# Mutational trials of a minibinder against a DUF1330 protein

The target was a DUF1330 domain-containing protein from Kibdelosporangium.

Target sequence: MSAYLLVEAKVRDESAVPAYNVLAARSIAQYDGRYLVRGASAEAENGEPLPSDQVVGVIEFPSMARLKQWHRSPEYAEAMAVRDRAVDVRLLFVDGNV

Starting binder sequence: SMSKLDKKRVNAVKEIAKKRLGGDAKKAKKIIKEAKKLAAKELKKKGSGKFSFEVFYRHVKKLGRKKLSRPALIKLSFAVGMALEKLQ

Co-folded model of the target and the binder:
Amino acid sequence: MSAYLLVEAKVRDESAVPAYNVLAARSIAQYDGRYLVRGASAEAENGEPLPSDQVVGVIEFPSMARLKQWHRSPEYAEAMAVRDRAVDVRLLFVDGNV
Amino acid sequence: SMSKLDKKRVNAVKEIAKKRLGGDAKKAKKIIKEAKKLAAKELKKKGSGKFSFEVFYRHVKKLGRKKLSRPALIKLSFAVGMALEKLQ
Repeated sequence: MSAYLLVEAKVRDESAVPAYNVLAARSIAQYDGRYLVRGASAEAENGEPLPSDQVVGVIEFPSMARLKQWHRSPEYAEAMAVRDRAVDVRLLFVDGNV
Repeated sequence: SMSKLDKKRVNAVKEIAKKRLGGDAKKAKKIIKEAKKLAAKELKKKGSGKFSFEVFYRHVKKLGRKKLSRPALIKLSFAVGMALEKLQ
């Protein structure tokens, strides 16, 4: 059963985004993840709109176990080394069994 | 003066930006075109003849900061990352 990585990313330095994106996307692909939504704007149904420097992503993995393997992987660790310059992220791991 | 790979990367940035930037796509296209010219001019002045995608992207960043809203610049930055990922 698929699992989903939900990403809320506030962009700190857009010039650093490509380096992070290359490493992050490479790590995701190596663990059988695929982007369903990538760097997208989103509309808020209520409350404050999403800030203009915030984007969302949705990545599907084959399972929660594979998603968590990716998250602790050396490949993603390489992306994390450059992540904080580019973005502040909130990552949610959602099991698709429900 | 651009290598074959770097030409493909610049073209990928253009195509991805066209698809993803919506109403800002025309501005992004103009910025990419101008950045190519500025990068070529800078590399010719240095006598290298070798293209550097880094020089191109530096000009994209400078022009984007002047001519695009911050959300559009963020979308363009994602387009650059996607182009580099696709053409490693």

Every structure and binding outcome described here was predicted by computation, and none was measured.

## Trial 1: Y57A+R70F+K75H+V80R

In the starting binder, the first incumbent, Y57 (helix 3) and V80 (helix 4) rested against target P18. Also on helix 4, R70 hydrogen-bonded to the backbone of target V11 and formed a salt bridge with target E14, while K75 grazed target S41.

The mutations were predicted to diminish binding greatly, and no reliable complex emerged. Phenylalanine can make neither of arginine's polar contacts, which probably contributed.

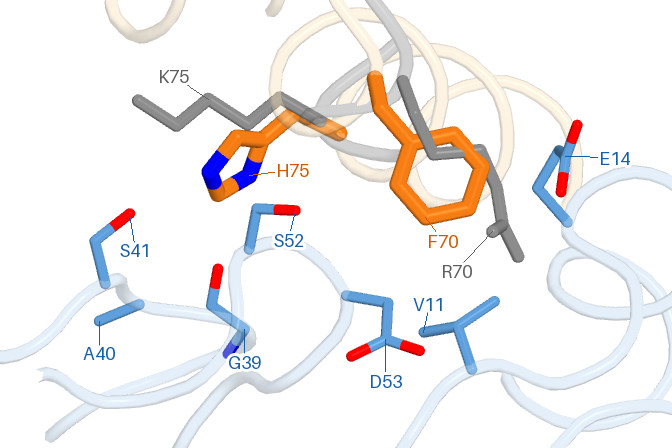
R70F and K75H overlaid on the starting pose near target V11, E14 and S41, with old side chains gray, new ones orange and target residues blue. Each close-up shows one of several predicted models, with close polar atoms joined by dashes; a bond that most other predictions lack is treated as absent in the text.

## Trial 2: I31L+Y57F+K61V+S77A

Binder I31 (helix 2) had no consistent target contact. On helix 3, Y57 touched target P18 and K61 touched target S15. S77 (helix 4) lay against target E14 and hydrogen-bonded to its backbone.

This variant was predicted to bind more tightly and became the incumbent. L31 stayed off the interface, F57 covered target S15 and P18, V61 met target E14 and S15, and A77 met target E14 and V17. Binder R65 gained a salt bridge to target E14, and I74 and F78 extended their packing, although R20 lost its hydrogen bonds to the target backbone. Less polar side chains may have fitted this target helix more snugly, but no mutation was tested alone.

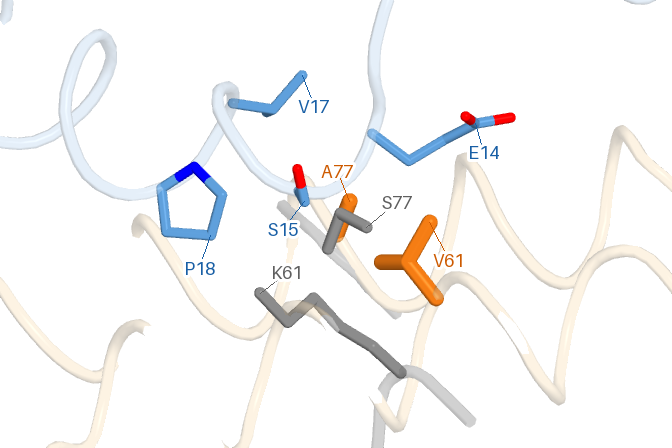
S77A and K61V beside target E14, S15, V17 and P18.

## Trial 3: P71E+F78M+E85R

Along binder helix 4, P71 touched target S52, and F78 nestled among target V11, V17, N21, G39 and V55. E85 contacted target A25 and paired with target R38.

Predicted binding was far weaker, and the binder could not be placed with confidence. Methionine may have filled the largely nonpolar pocket less well than a rigid ring, and the charge reversal could have repelled target R38.

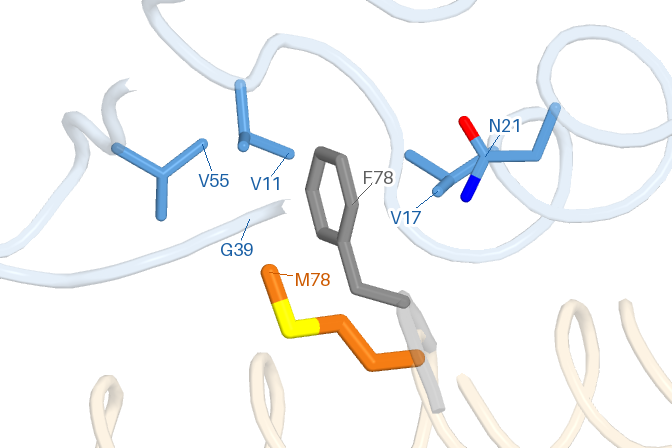
F78M overlaid on the incumbent's pose among target V11, V17, N21, G39 and V55.

## Trial 4: E54F+R70A+E85A+Q88D

Binder E54 (helix 3) brushed target R85, R70 held target V11 and E14, and E85 paired with target R38. The terminal Q88 hydrogen-bonded to target R26.

The set was predicted to diminish binding. F54 reached target A19 and D88 formed a salt bridge with target R26, but A70 made no lasting contact and A85 only faint ones. The gains apparently did not repay the removal of two long, charged side chains.

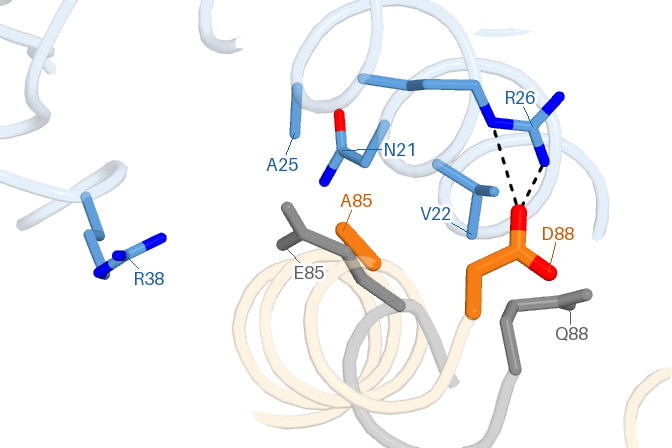
E85A and Q88D near target V22, A25, R26 and R38.

## Trial 5: R58Q+R70Q+A77G+F78R

Binder R58 (helix 3) sat near the like-charged target R85. R70 engaged target V11 and E14, A77 lay against target E14 and V17, and F78 occupied the valine-lined pocket.

The variant was predicted to bind much more weakly and had no dependable pose. Burying arginine among valines was probably costly, and glycine may have loosened helix 4.

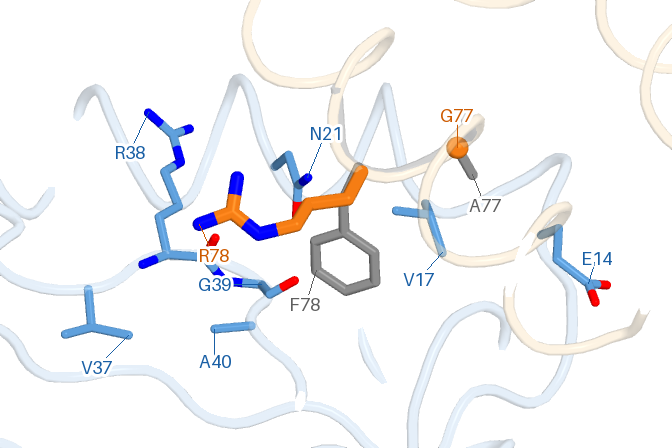
F78R and A77G overlaid on the incumbent's pose near target E14, V17, N21 and G39.

## Trial 6: R65Y+L73V+M82F

Binder R65 (helix 3) paired with target E14 and hydrogen-bonded to the backbone of target R12. On helix 4, L73 touched target E14 and M82 touched target R38.

Predicted binding was essentially unchanged, so the incumbent stayed. Y65 hydrogen-bonded to target E14, V73 still touched it, and F82 spread across target N21, A25, Y35 and R38. Losses elsewhere, including the salt bridge from binder E85 to target R38, may have offset the broader packing.

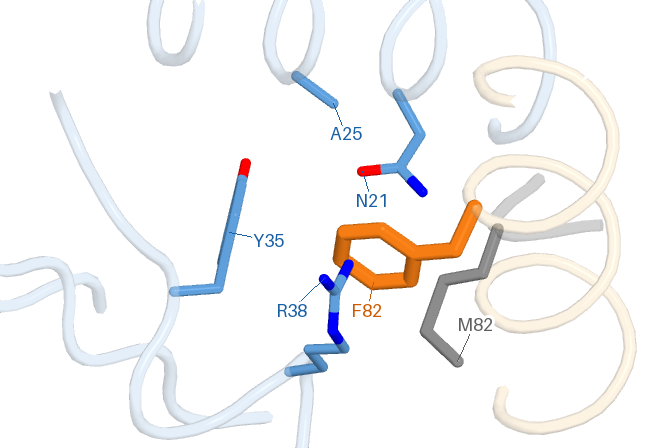
M82F beside target N21, A25, Y35 and R38.

## Trial 7: R70Q+P71N+A77Y+Q88E

On binder helix 4, R70 contacted target V11 and E14, P71 met target S52, and A77 faced target E14 and V17. Beyond the helix, Q88 bonded to target R26.

These changes were predicted to diminish binding sharply, leaving no credible docking arrangement. Tyrosine was plausibly too large for alanine's space, and glutamine lacked the charge to pair with target E14.

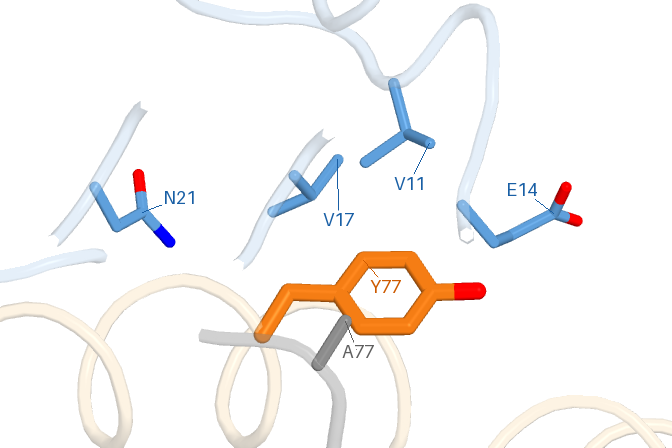
A77Y near target V11, E14, V17 and N21.

## Trial 8: E54A+F57Y+I74T+Q88W

Binder I74 (helix 4) sat against target V11, E14 and D53. F57 covered target S15 and P18, E54 skimmed target R85, and Q88 contacted target R26.

Much weaker binding was predicted, with the binder's position uncertain. The smaller, polar threonine may have given up useful nonpolar packing, and tyrosine reversed one of the mutations accepted in trial 2.

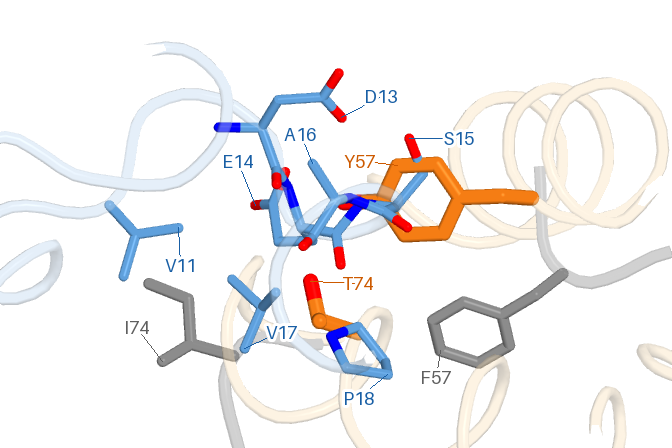
I74T and F57Y overlaid on the incumbent's pose near target V11, E14, S15 and P18.

## Trial 9: E54N+R70L+L73F

Binder R70 and L73, a helical turn apart, both touched target E14, and R70 also bonded to the backbone of target V11. E54 lay marginally against target R85.

The variant was predicted to bind far more weakly, and its contacts could not be assigned. Two hydrophobic side chains may have suited the carboxylate of target E14 poorly, with the larger ring adding crowding.

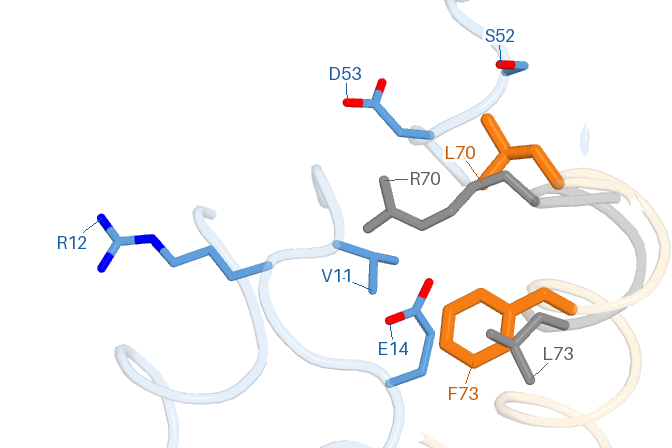
R70L and L73F overlaid on the incumbent's pose near target V11, R12, E14 and D53.

## Trial 10: F57M+I74L+Q88E

Binder F57 lay over target S15 and P18, I74 against target V11, E14 and D53, and Q88 against target R26.

A large loss of binding was predicted, without a trustworthy pose to explain it. The substitutions were chemically mild, so side-chain shape may have mattered: methionine lacks a flat ring, and leucine branches differently from isoleucine.

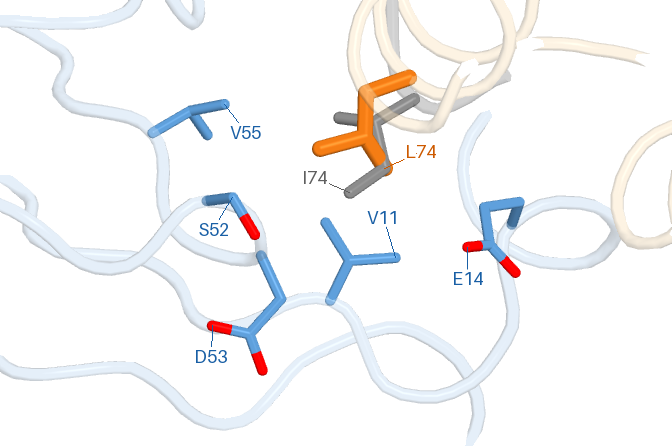
I74L among target V11, E14, S52, D53 and V55.

## Trial 11: F57Y+L73S+A77M

All three binder positions faced one target helix: F57 at target S15 and P18, L73 at target E14, and A77 at target E14 and V17.

The mutations were predicted to diminish binding severely. In a shifted pose, Y57 hydrogen-bonded to target N21 and M77 reached target V11, but S73 lost contact and binder R65 no longer paired with target E14. Methionine's bulk may have displaced the binder, so that new contacts came at the expense of established ones.

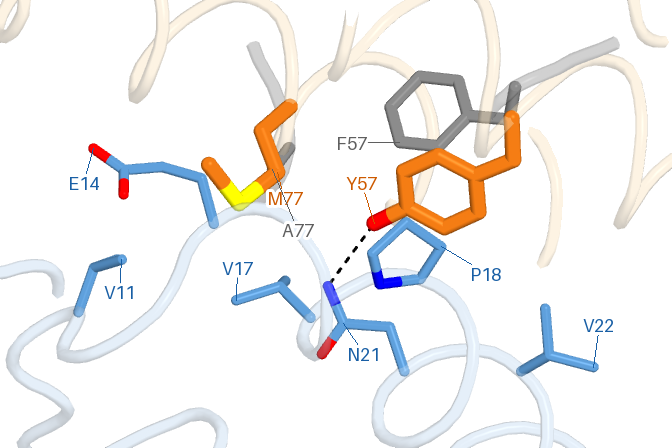
F57Y and A77M near target E14, V17, P18 and N21, with the incumbent overlaid on the variant's pose.

## Trial 12: E54K+R65F+M82K+L84Y

Binder R65 engaged target R12 and E14, and M82 leaned on target R38. E54 only grazed target R85, as L84 (helix 4) did target P18 and V22.

This variant was predicted to bind much more weakly and yielded no reliable complex. Both new lysines would have lain near target arginines, making repulsion a plausible cause, and phenylalanine offered target E14 no polar partner.

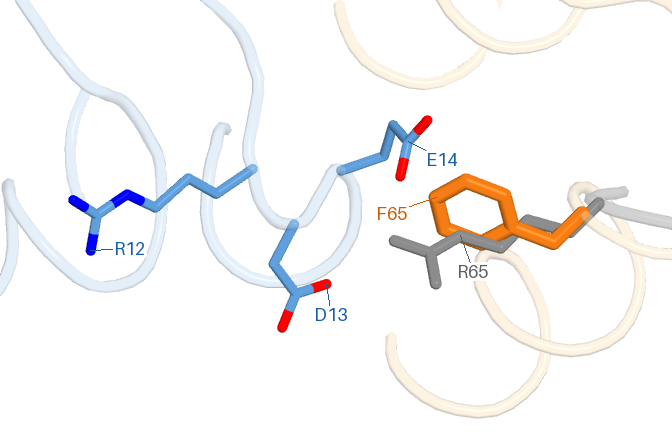
R65F overlaid on the incumbent's pose beside target R12, D13 and E14.

## Trial 13: E54K+F57Y+R70Q+I74L

On binder helix 3, E54 brushed target R85 and F57 covered target S15 and P18. On helix 4, R70 and I74 both contacted target V11 and E14, and I74 also met target D53.

Predicted binding fell steeply. Y57 and L74 kept their predecessors' partners, while K54 had none. Q70 turned to target S52 and D53, and binder E85 lost its salt bridge. A hydrogen bond to target S52 was perhaps a poor substitute for arginine's contacts, although the other mutations could have contributed.

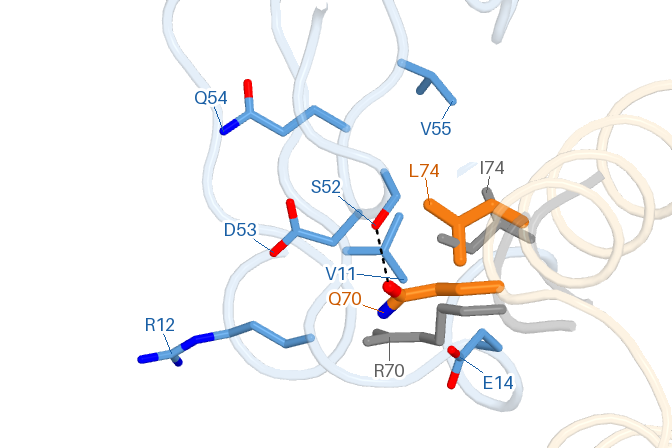
I74L and R70Q near target V11, E14, S52 and D53.

## Trial 14: F57M+L73N+L84V

Binder F57 rested on target S15 and P18, and L73 on target E14. L84 lightly touched target P18 and V22.

The combination was predicted to diminish binding greatly. V84 settled against target V22, but M57 and N73 scarcely reached the target, and binder R65 lost its salt bridge. Thinner packing along target E14 to P18 seemingly outweighed the hydrogen bonds that binder R20 and R70 gained to the target backbone.

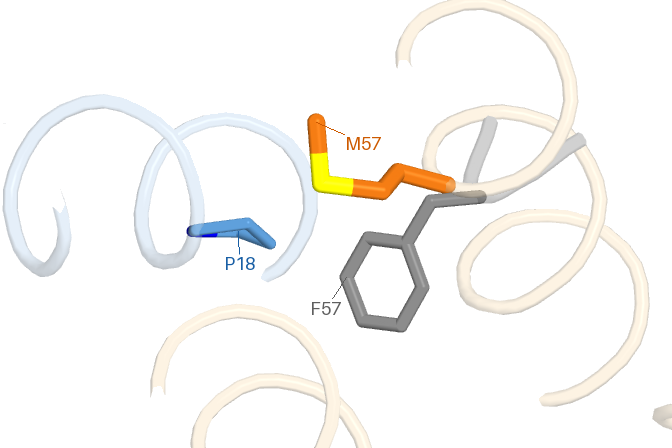
F57M beside target P18, with the incumbent overlaid on the variant's pose.

## Trial 15: F57R+F78L+L84R

Binder F57 covered target S15 and P18, L84 skimmed target P18 and V22, and F78 filled the pocket around target V17 and V55.

The variant was predicted to bind far more weakly, with no well-defined placement. Leucine may have underfilled the pocket, and two arginines were probably ill suited to the nonpolar surface around target P18.

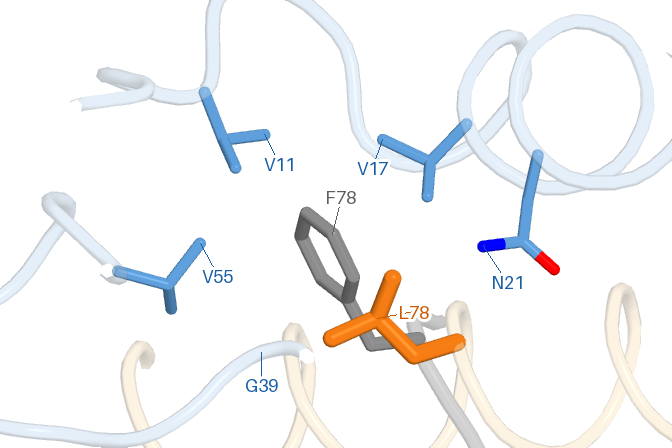
F78L among target V11, V17, N21, G39 and V55.

## Trial 16: R65L+V80A+L84W+E85D

Binder R65 and E85 formed salt bridges with target E14 and R38, respectively. V80 rested on target P18, and L84 grazed target P18 and V22.

Binding was predicted to weaken greatly. W84 covered target P18, A19 and V22, and D85 paired with target R26 instead, but L65 and A80 kept only glancing contacts. Added bulk at the edge apparently could not compensate for a looser hold on target E14 and the lost V80 packing.

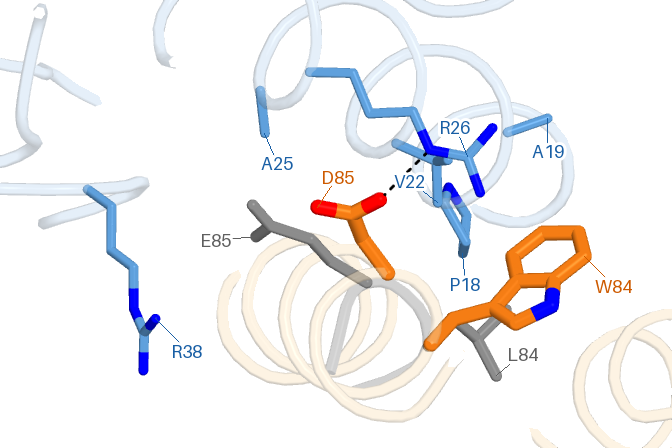
E85D and L84W near target P18, A19, V22, R26 and R38.

## Trial 17: F78Y+G81M+L84P

These positions lay on successive turns of binder helix 4. F78 occupied the pocket, G81 just reached target P18, N21 and V22, and L84 brushed target P18 and V22.

The mutations were predicted to diminish binding sharply. Y78 stayed in the pocket without touching target V11, M81 pressed on glycine's former neighbors, and P84 lost contact. Binder L73 and A77 came away from target E14, and V80 from target P18. Methionine may have propped the helix off the surface, or proline may have distorted it.

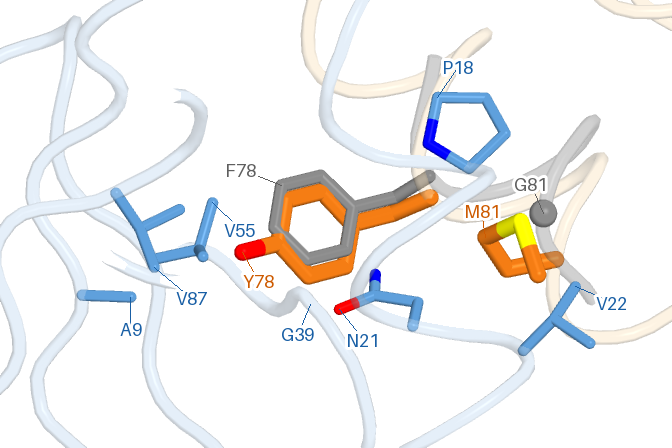
F78Y and G81M near target P18, N21, V22, G39 and V55.

## Trial 18: A77L+F78Y+L84K

Binder A77 fitted against target E14 and V17, next to F78 in its pocket. L84 lay at the margin, by target P18 and V22.

Much weaker binding was predicted, and the pose was unresolved. Leucine may have crowded the close approach at position 77, while tyrosine would have brought a hydroxyl into mostly nonpolar surroundings.

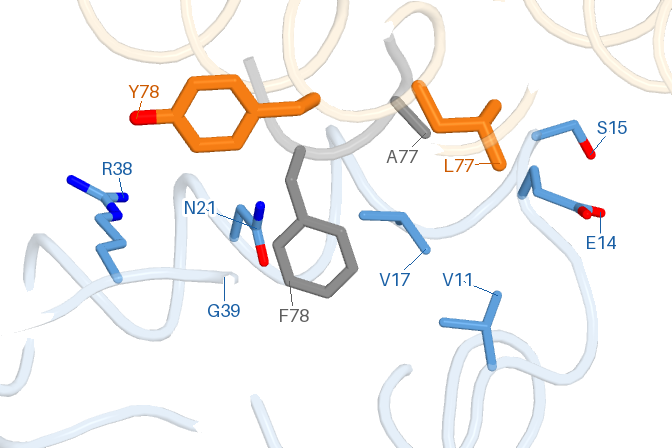
F78Y and A77L overlaid on the incumbent's pose near target V11, E14, V17 and N21.

## Trial 19: I16T+R20F+H59Y

Binder I16 and R20 lay on helix 1, and H59 on helix 3. None consistently touched the target in the incumbent.

The set was predicted to boost binding, and the variant became the incumbent. The new residues likewise made no steady contact. Binder K75 gained a hydrogen bond to target S41, the L87 backbone replaced Q88 in bonding to target R26, and F78 lost contact with target V11. These small shifts did not clearly explain the gain, which may have come from the binder's own packing.

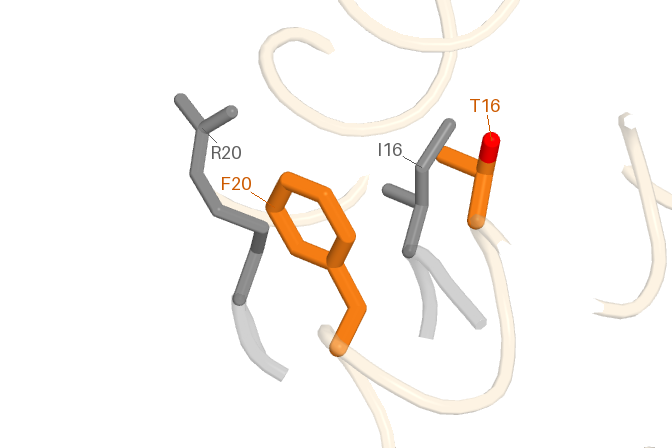
I16T and R20F, with no target residue near enough to be drawn.

## The best design and what the predictions favored

The best design came from trial 19 and carried I16T+R20F+I31L+Y57F+H59Y+K61V+S77A. It was predicted to bind far more tightly than the starting binder, with a confidently modelled interface.

Final binder sequence: SMSKLDKKRVNAVKETAKKFLGGDAKKAKKLIKEAKKLAAKELKKKGSGKFSFEVFFRYVVKLGRKKLSRPALIKLAFAVGMALEKLQ

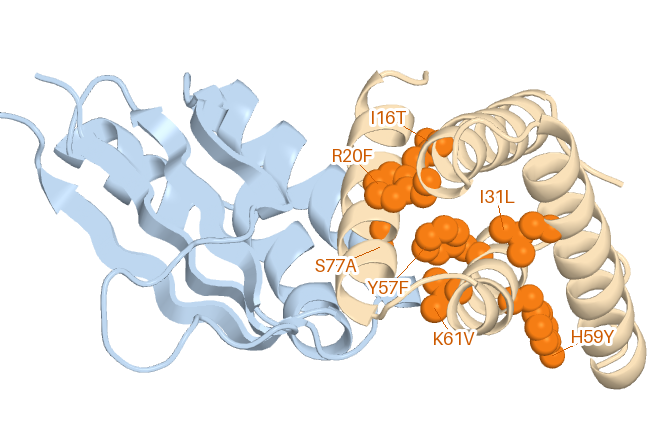
The final complex, with the target pale blue, the binder pale orange and side chains that differ from the start as orange spheres.

The predictions favored a closely fitted nonpolar face on binder helices 3 and 4, although combined mutations left each positional preference an inference. Phenylalanine suited binder position 78, among target V17, N21, G39 and V55, and isoleucine suited position 74, against target V11. Binder F57, V61, L73 and V80 supplied hydrophobic cover for target E14, S15 and P18, while the small A77 and G81 appeared to allow a close approach.

Charged side chains surrounded this face. Binder R70 held target E14 and the V11 backbone, and every variant lacking it was predicted to bind more weakly. Binder position 65 seemed to need a polar partner for target E14, either arginine or tyrosine. Binder E54 and E85 complemented target R85 and R38, respectively.

The predictions disfavored sets that enlarged binder positions 77 or 81, replaced F57, R70, I74 or F78, made position 73 polar, or added positive charge near target arginines or the nonpolar patch at target P18. Extra contacts at the edge did not rescue a disturbed center.